Design review of a minibinder against an ABM domain-containing protein

The binder covers a mostly helical patch on its target, an ABM domain-containing protein. Alanines, a serine, a tryptophan and a leucine lie there among acidic side chains, and neighbouring loops add a glycine, a proline and a glutamate. The binder is an 87-residue miniprotein that meets this surface with its third and fourth helices. All structures and outcomes here are computed predictions, unverified by measurement.

Target sequence: MAIAAMWEARTEPGDGSALAAWVHEAALPTVVDAPGLERIEVFAAPDGPDGDRVVVIALWTGPPVALPEPPTALVARPPHTWNFERLSVGP

Starting binder sequence: SEEFLKKADEIGEKLFNGQTEEMVEWVEELAKLAKEKGVTKEEFNAAKAMIRDKYFAPHKEHLSKGQDLTINNLITQMNIFRNKYLQ

Folding the sequences together gives this model.
């Protein structure tokens, strides 16, 4: 059974690149070798009305491994996480 | 404050040109100056945006790895010292 783990954090306007850098350089290395990780993707939305947004979506064949806590100076609020069961595989 | 903005601009220019060893000290001094001059959190953030937009954004497609690291670290340090010295 595959689980999509979605992680979202928001920054002040313009700070999204710094948070994304933290994700790539500090957060992803803690999980990339974890058993069951099939894919991990990082997305950014730099023009949000409440500031920038960074999203990490990881696909797991087993229990998801959580990302570490980001630096508090880089986030406007605590990160949100959701887990979704994958219902189908395309095309 | 004119003095605050001038200091912020000088820091941005030096960092863009690779003078990065003193970043933490310069940013702390900038935040202390901001507190002394009554610079608001919003004005401090505008200076952060000015440095990014004036020195780093025009060259975004051509920034070196070191320049990318520098702007991301600057953002982090400015947020840390803004939170330490300003309300």

In the starting design, K48 on the binder's third helix forms salt bridges with target E12 and D15. On the fourth helix, N72 hydrogen-bonds to target S17 and the backbone of A18, I75 rests against target D15 and A18, N79 hydrogen-bonds to target D15 and the backbone of A73, and R82 pairs with target E12. Each mutant is built on and compared with the current lead, which at first is this design.

As a result of R82K, on the fourth helix, predicted affinity decreases. The arginine forms a salt bridge with E12 in a target loop, whereas the lysine mutant cannot be placed reliably on the target. Lysine keeps the charge but has less reach and fewer hydrogen-bond donors, which may matter in this particular background. The starting design remains the lead.

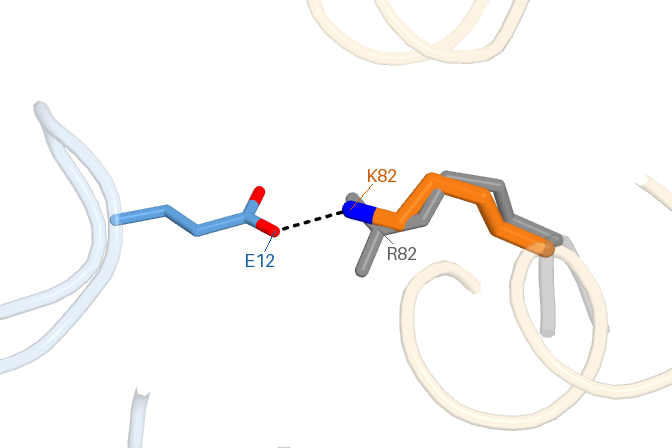
R82K beside target E12, with the old side chain in gray, the new one in orange and the target in blue, as in all the close-ups. Only one of the repeated predictions is pictured each time, with dashes for its possible hydrogen bonds; some don't hold up in repeat predictions, and the text doesn't count them.

If N72A is made, also on the fourth helix, binding to the target is predicted to be better. The asparagine's hydrogen bonds to target S17 and A18 go, as does its packing against A18 and A21. The alanine sits against target W22, while binder I75 now reaches target L74 and binder D68 comes up against the similarly charged target E25. A smaller side chain probably lets the helix settle onto nonpolar surface, which outweighs the lost hydrogen bonds. This mutant becomes the current lead.

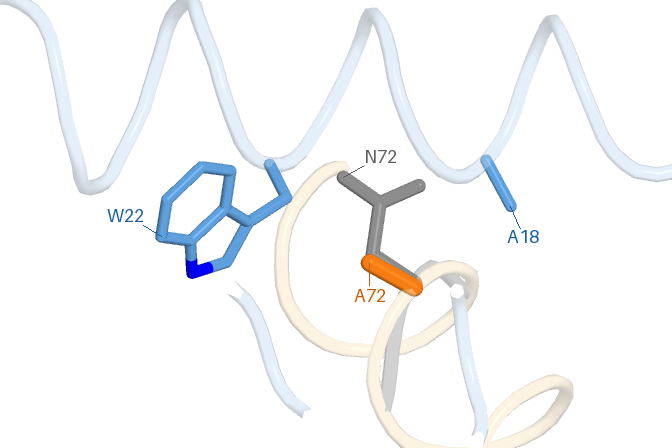
N72A with target A18 and W22, the old binder laid onto the new pose.

With K65N/T76I, the binder is expected to bind less tightly. Both positions are on the fourth helix. K65 lies against target E25, a contact the asparagine does not maintain. The isoleucine keeps T76's contact with target P71 and adds L74, but binder A72 shifts from target W22 to A18. Either substitution could be responsible, and neither is kept.

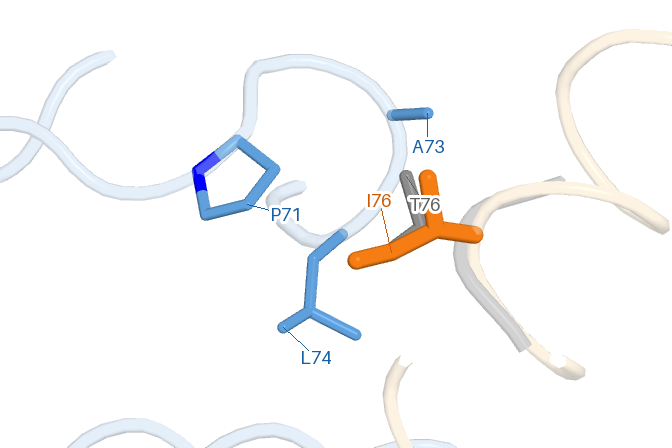
T76I with target P71, A73 and L74.

As a result of K65P/D68R, computed affinity falls sharply. In the lead, both of these fourth-helix residues touch target E25, and the aspartate brings a like charge close to it. An arginine would seem the natural remedy, yet the mutant has no dependable binding pose, so there are no new contacts to explain the loss. The lead is unchanged.

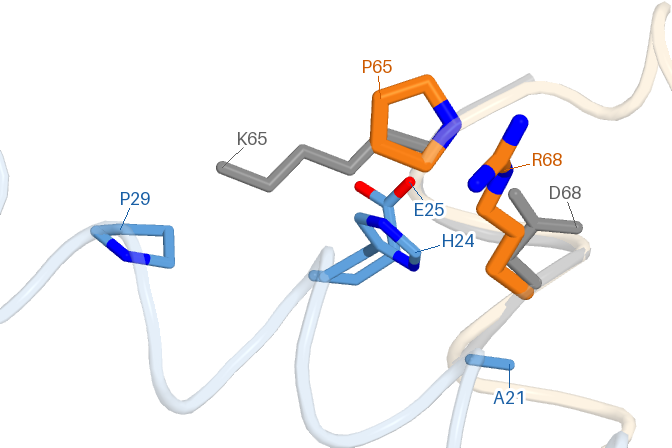
K65P/D68R laid onto the lead's pose, near target A21, H24, E25 and P29.

If L69Y is made on the fourth helix, modelled binding is poorer. Leucine and tyrosine both lie against target E25, so the larger ring and its hydroxyl find no new partner. The contacts do not show why the result is worse, and L69 stays.

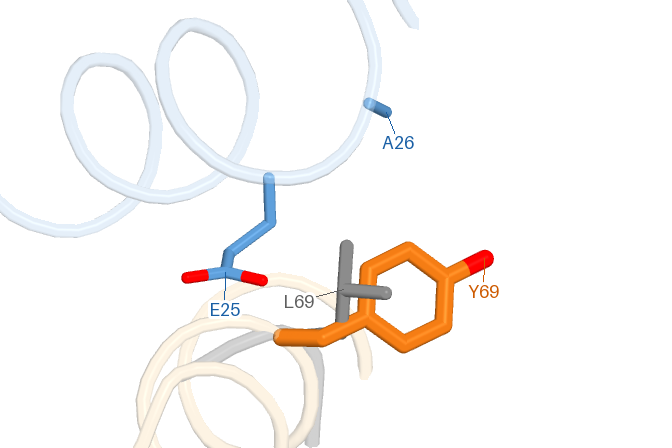
L69Y with target E25 and A26.

With K48R/K65R, the binder is expected to bind far less tightly. In the lead, K48 bridges to target E12 and D15 and K65 touches target E25, but the mutant's placement is uncertain. Both charges are preserved, which suggests that charge alone is insufficient and that arginine's broad, flat tip fits poorly at one or both sites. The pair is dropped.

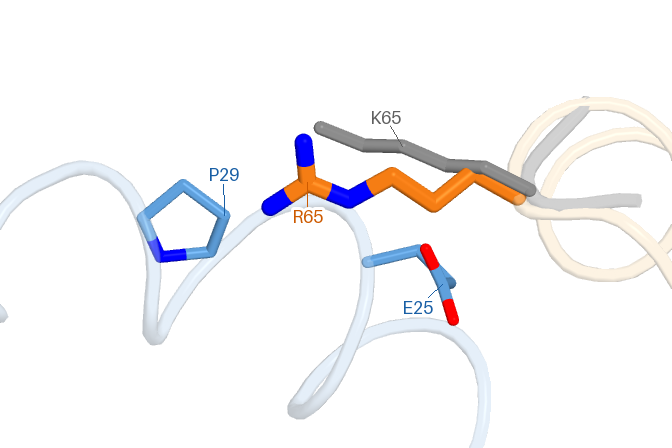
K65R laid onto the lead's pose, near target E25 and P29.

As a result of I75K/T76D, predicted affinity drops steeply. On the fourth helix, I75 fits against target D15, A18 and L74, and T76 against target P71. With charged residues in their place, no convincing complex forms. Although the target is acidic nearby, this stretch is largely nonpolar, and the cost of stripping water from charged groups is a plausible cause. The lead stands.

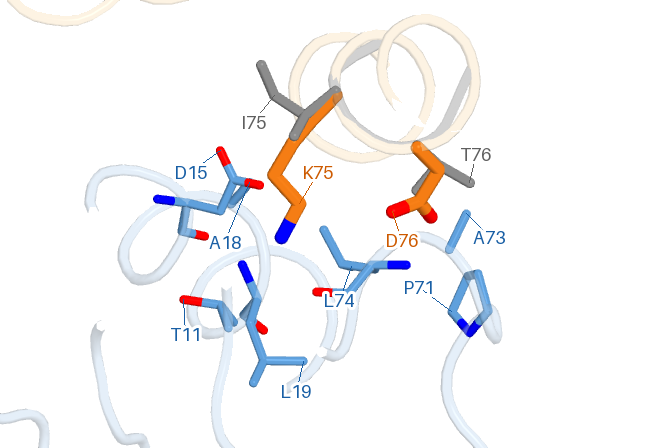
I75K/T76D laid onto the lead's pose, among target residues including D15, A18, P71 and L74.

If R52Y is made on the third helix, binding is predicted to be much poorer. The arginine hydrogen-bonds to the backbone of G14 in a target loop. The tyrosine gives up that bond and leans on target S17, while binder I71 picks up target A18. The added packing apparently cannot replace a long, flexible donor that reaches the loop backbone, and R52 is retained.

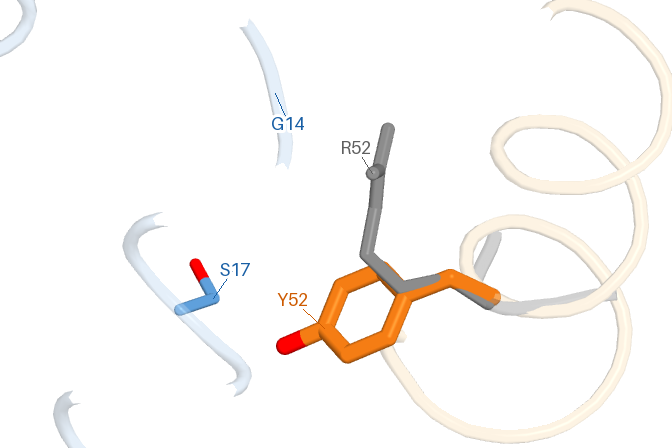
R52Y with target G14 and S17.

With K48Y/K65G, the binder is expected to hold the target far more weakly, and its position is poorly defined. Tyrosine cannot reproduce K48's salt bridges with target E12 and D15. Glycine has no side chain to lay against target E25 and also tends to loosen a helix. Both changes could contribute, and neither is carried forward.

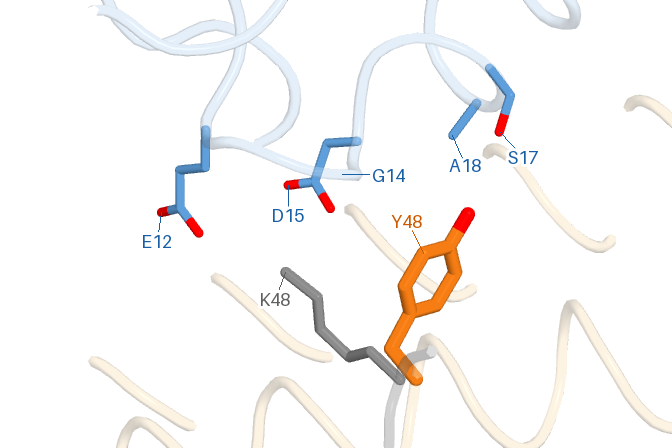
K48Y laid onto the lead's pose, near target E12, G14, D15, S17 and A18.

After I71L, on the fourth helix, predicted affinity roughly holds. The isoleucine has no persistent contact with the target, whereas the leucine reaches target A18. That small nonpolar contact seems to add too little to matter, so the current lead keeps I71.

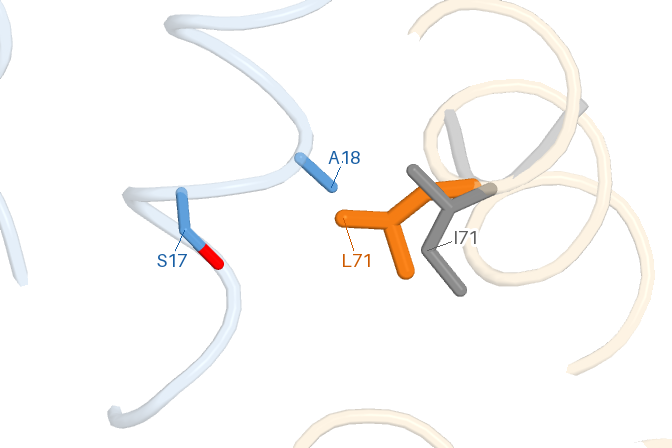
I71L with target S17 and A18.

If D68L/T76I is made, binding is expected to be poorer. The leucine still touches target E25 and removes the like charge, and the isoleucine adds target L74 to its contact with P71. However, binder I75 loses target L74, and binder A72 moves from target W22 to A18. The same move at position 72 appears with K65N/T76I, which hints that extra bulk at 76 alters how the helix sits, though T76I is not tested alone. Both substitutions are set aside.

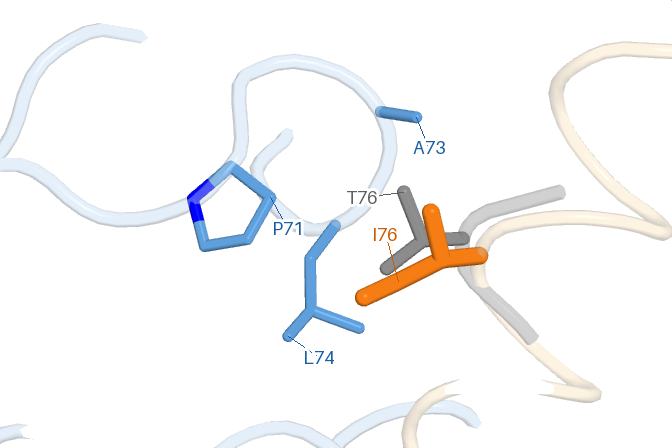
T76I in the D68L/T76I mutant, with target P71, A73 and L74.

With K65P/I71Y, the binder is expected to bind far more tightly. Where I71 makes no lasting contact, the tyrosine lies across target S17 and A18 and hydrogen-bonds to S17. The proline keeps the lysine's contact with target E25, and it sits near the start of the fourth helix, where proline is most easily tolerated. The new contacts point to the ring, which suits a surface of small side chains, but the two effects are not separated. Both substitutions join N72A in the current lead.

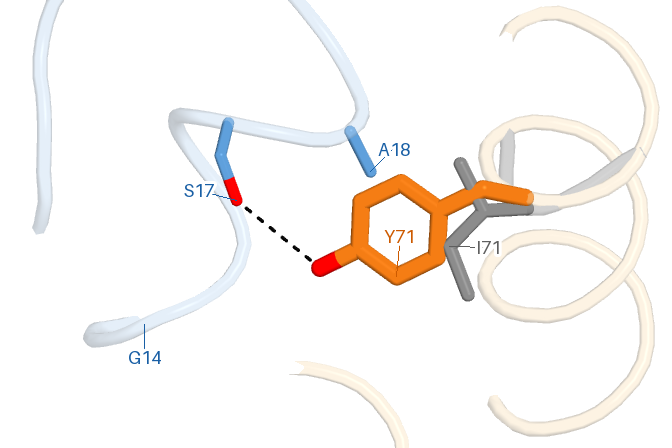
I71Y with target G14, S17 and A18.

As a result of D68R/R82K, predicted affinity increases. D68 touches target A21 and E25 and places its negative charge beside the glutamate, whereas the arginine forms a salt bridge with E25. K82 preserves the bridge to target E12. Binder F56 gains contact with target S17 as Y71 loses its hydrogen bond there. Each substitution appeared earlier in a mutant that fared worse, so their value seems to depend on the background, perhaps on Y71 steadying the pose. This mutant becomes the current lead.

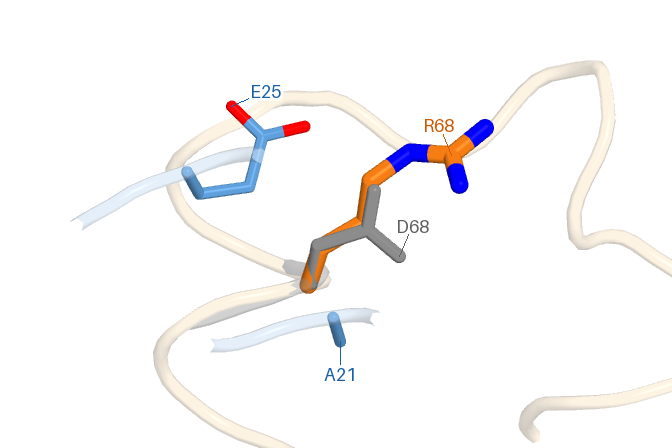
D68R with target A21 and E25.

If K48R/A72L is made, computed binding is much poorer. The lead has K48 paired with target E12 and D15 and A72 close against target W22, while the mutant finds no reliable arrangement. Leucine may be too large for the space that favors alanine over asparagine. K48R also features in an earlier large loss, so the cause cannot be assigned. The lead is kept.

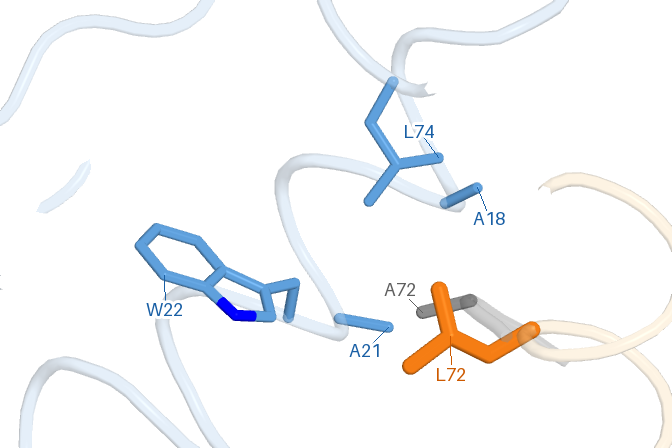
A72L with target A18, A21, W22 and L74.

With N79E, on the fourth helix, the binder is expected to bind much less tightly. The asparagine rests on target A73 and hydrogen-bonds to its backbone and to target D15. Glutamate is longer, lacks the amide's donor group and would bring a negative charge next to D15, which probably explains why no trustworthy pose emerges. N79 stays.

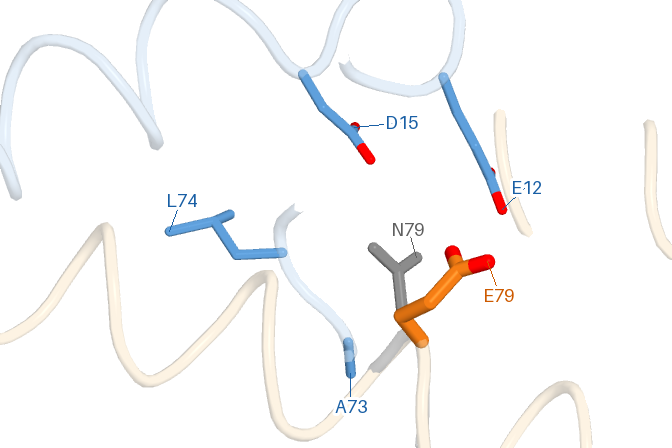
N79E laid onto the lead's pose, near target E12, D15, A73 and L74.

As a result of I75F, modelled affinity decreases greatly. The phenylalanine still touches target D15 and A18 but loses the isoleucine's contact with L74. Binder F56 also leaves target S17, although Y71 regains its hydrogen bond to that serine. The rigid ring seems to fit this spot poorly and to disturb the packing around it, so the lead retains I75.

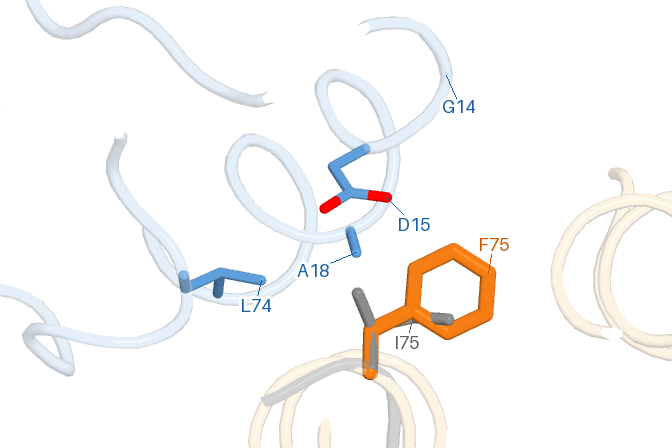
I75F with target G14, D15, A18 and L74.

If Y71I/T76L is made, binding is predicted to be far poorer, and the complex cannot be modelled with confidence. The mutant removes the ring that covers target S17 and A18 and enlarges the residue facing target P71. The loss is consistent with both a useful tyrosine at 71 and limited room at 76, without distinguishing between them. Neither change is adopted.

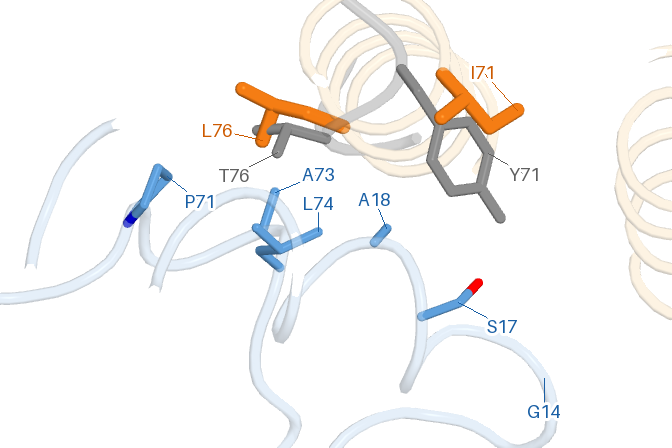
Y71I/T76L with target residues including S17, A18, P71 and L74.

With F56S/I75F, the binder is expected to bind far more weakly, and it has no well-defined pose. F56, on the third helix, covers target S17 and A21, which a serine is probably too small to do. Since I75F alone already loses target L74 and fares badly, this mutant says little about position 56 itself. The lead stays as it is.

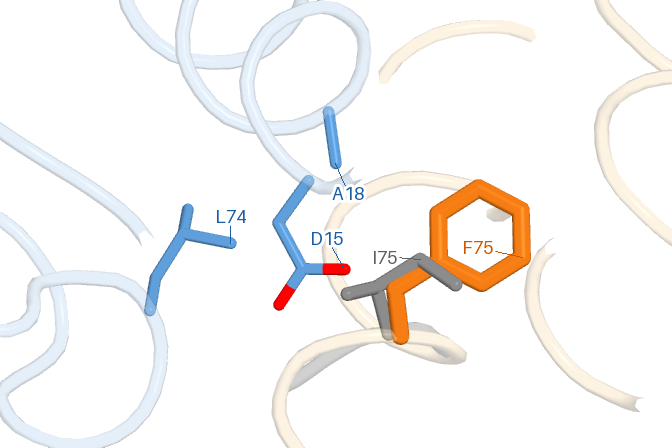
I75F in the F56S/I75F mutant, laid onto the lead's pose near target D15, A18 and L74.

As a result of I75F/T76D, predicted affinity falls a long way. The lead's contacts from I75 to target D15, A18 and L74 and from T76 to target P71 give way to an uncertain placement. An aspartate against proline's nonpolar ring is plausibly unfavorable, but I75F could account for the loss by itself. The pair is not kept.

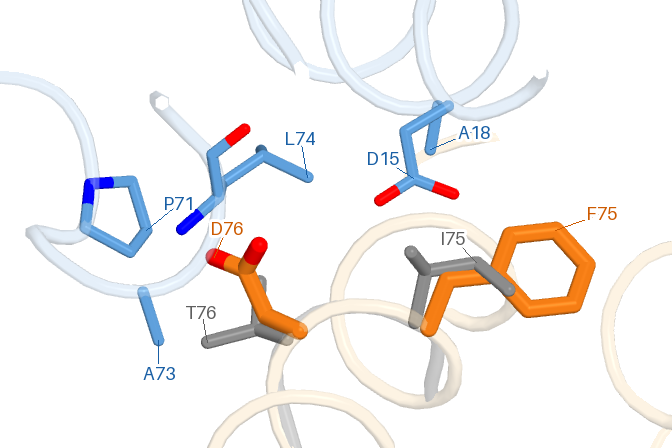
I75F/T76D laid onto the lead's pose, near target D15, A18, P71, A73 and L74.

The best design of the series is K65P/D68R/I71Y/N72A/R82K. It is predicted to bind far better than the starting design, and its interface is modelled with confidence.

Final binder sequence: SEEFLKKADEIGEKLFNGQTEEMVEWVEELAKLAKEKGVTKEEFNAAKAMIRDKYFAPHKEHLSPGQRLTYANLITQMNIFKNKYLQ

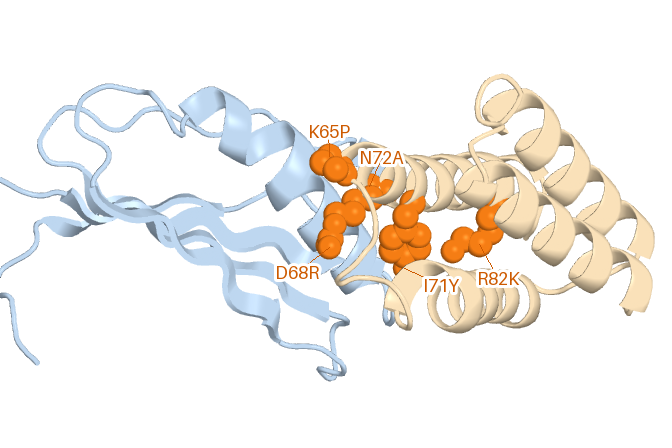
The whole final complex, with the target in pale blue, the binder in pale orange and the side chains that differ from the start as orange spheres.

The predictions favor a binder that meets the target's E12, G14 and D15 with positive charges and hydrogen-bond donors. In the final binder these are K48, R52, N79 and K82. Single substitutions support arginine at 52 and asparagine at 79 most directly, with tyrosine and glutamate, respectively, to be avoided. The case for lysine at 48 rests on double mutants. At 82, either basic residue can bridge to target E12, although lysine fares worse in the starting background.

Over target A18, W22, P71 and L74, the predictions favor a close fit over added bulk: alanine at binder position 72, isoleucine at 75 and threonine at 76, with I80 resting on target A73 nearby. Phenylalanine at 75 is costly, and every mutant with a larger or charged residue at 76 fares worse, though always alongside another substitution. Aromatic rings are better placed at binder positions 71 and 56, where they cover the small side chains of target S17, A18 and A21.

Around target E25, the favored binder residues are proline at 65, arginine at 68 and leucine rather than tyrosine at 69. The proline and arginine together are predicted to bind well only in the design that also carries Y71 and K82, so these residues are best kept as a set.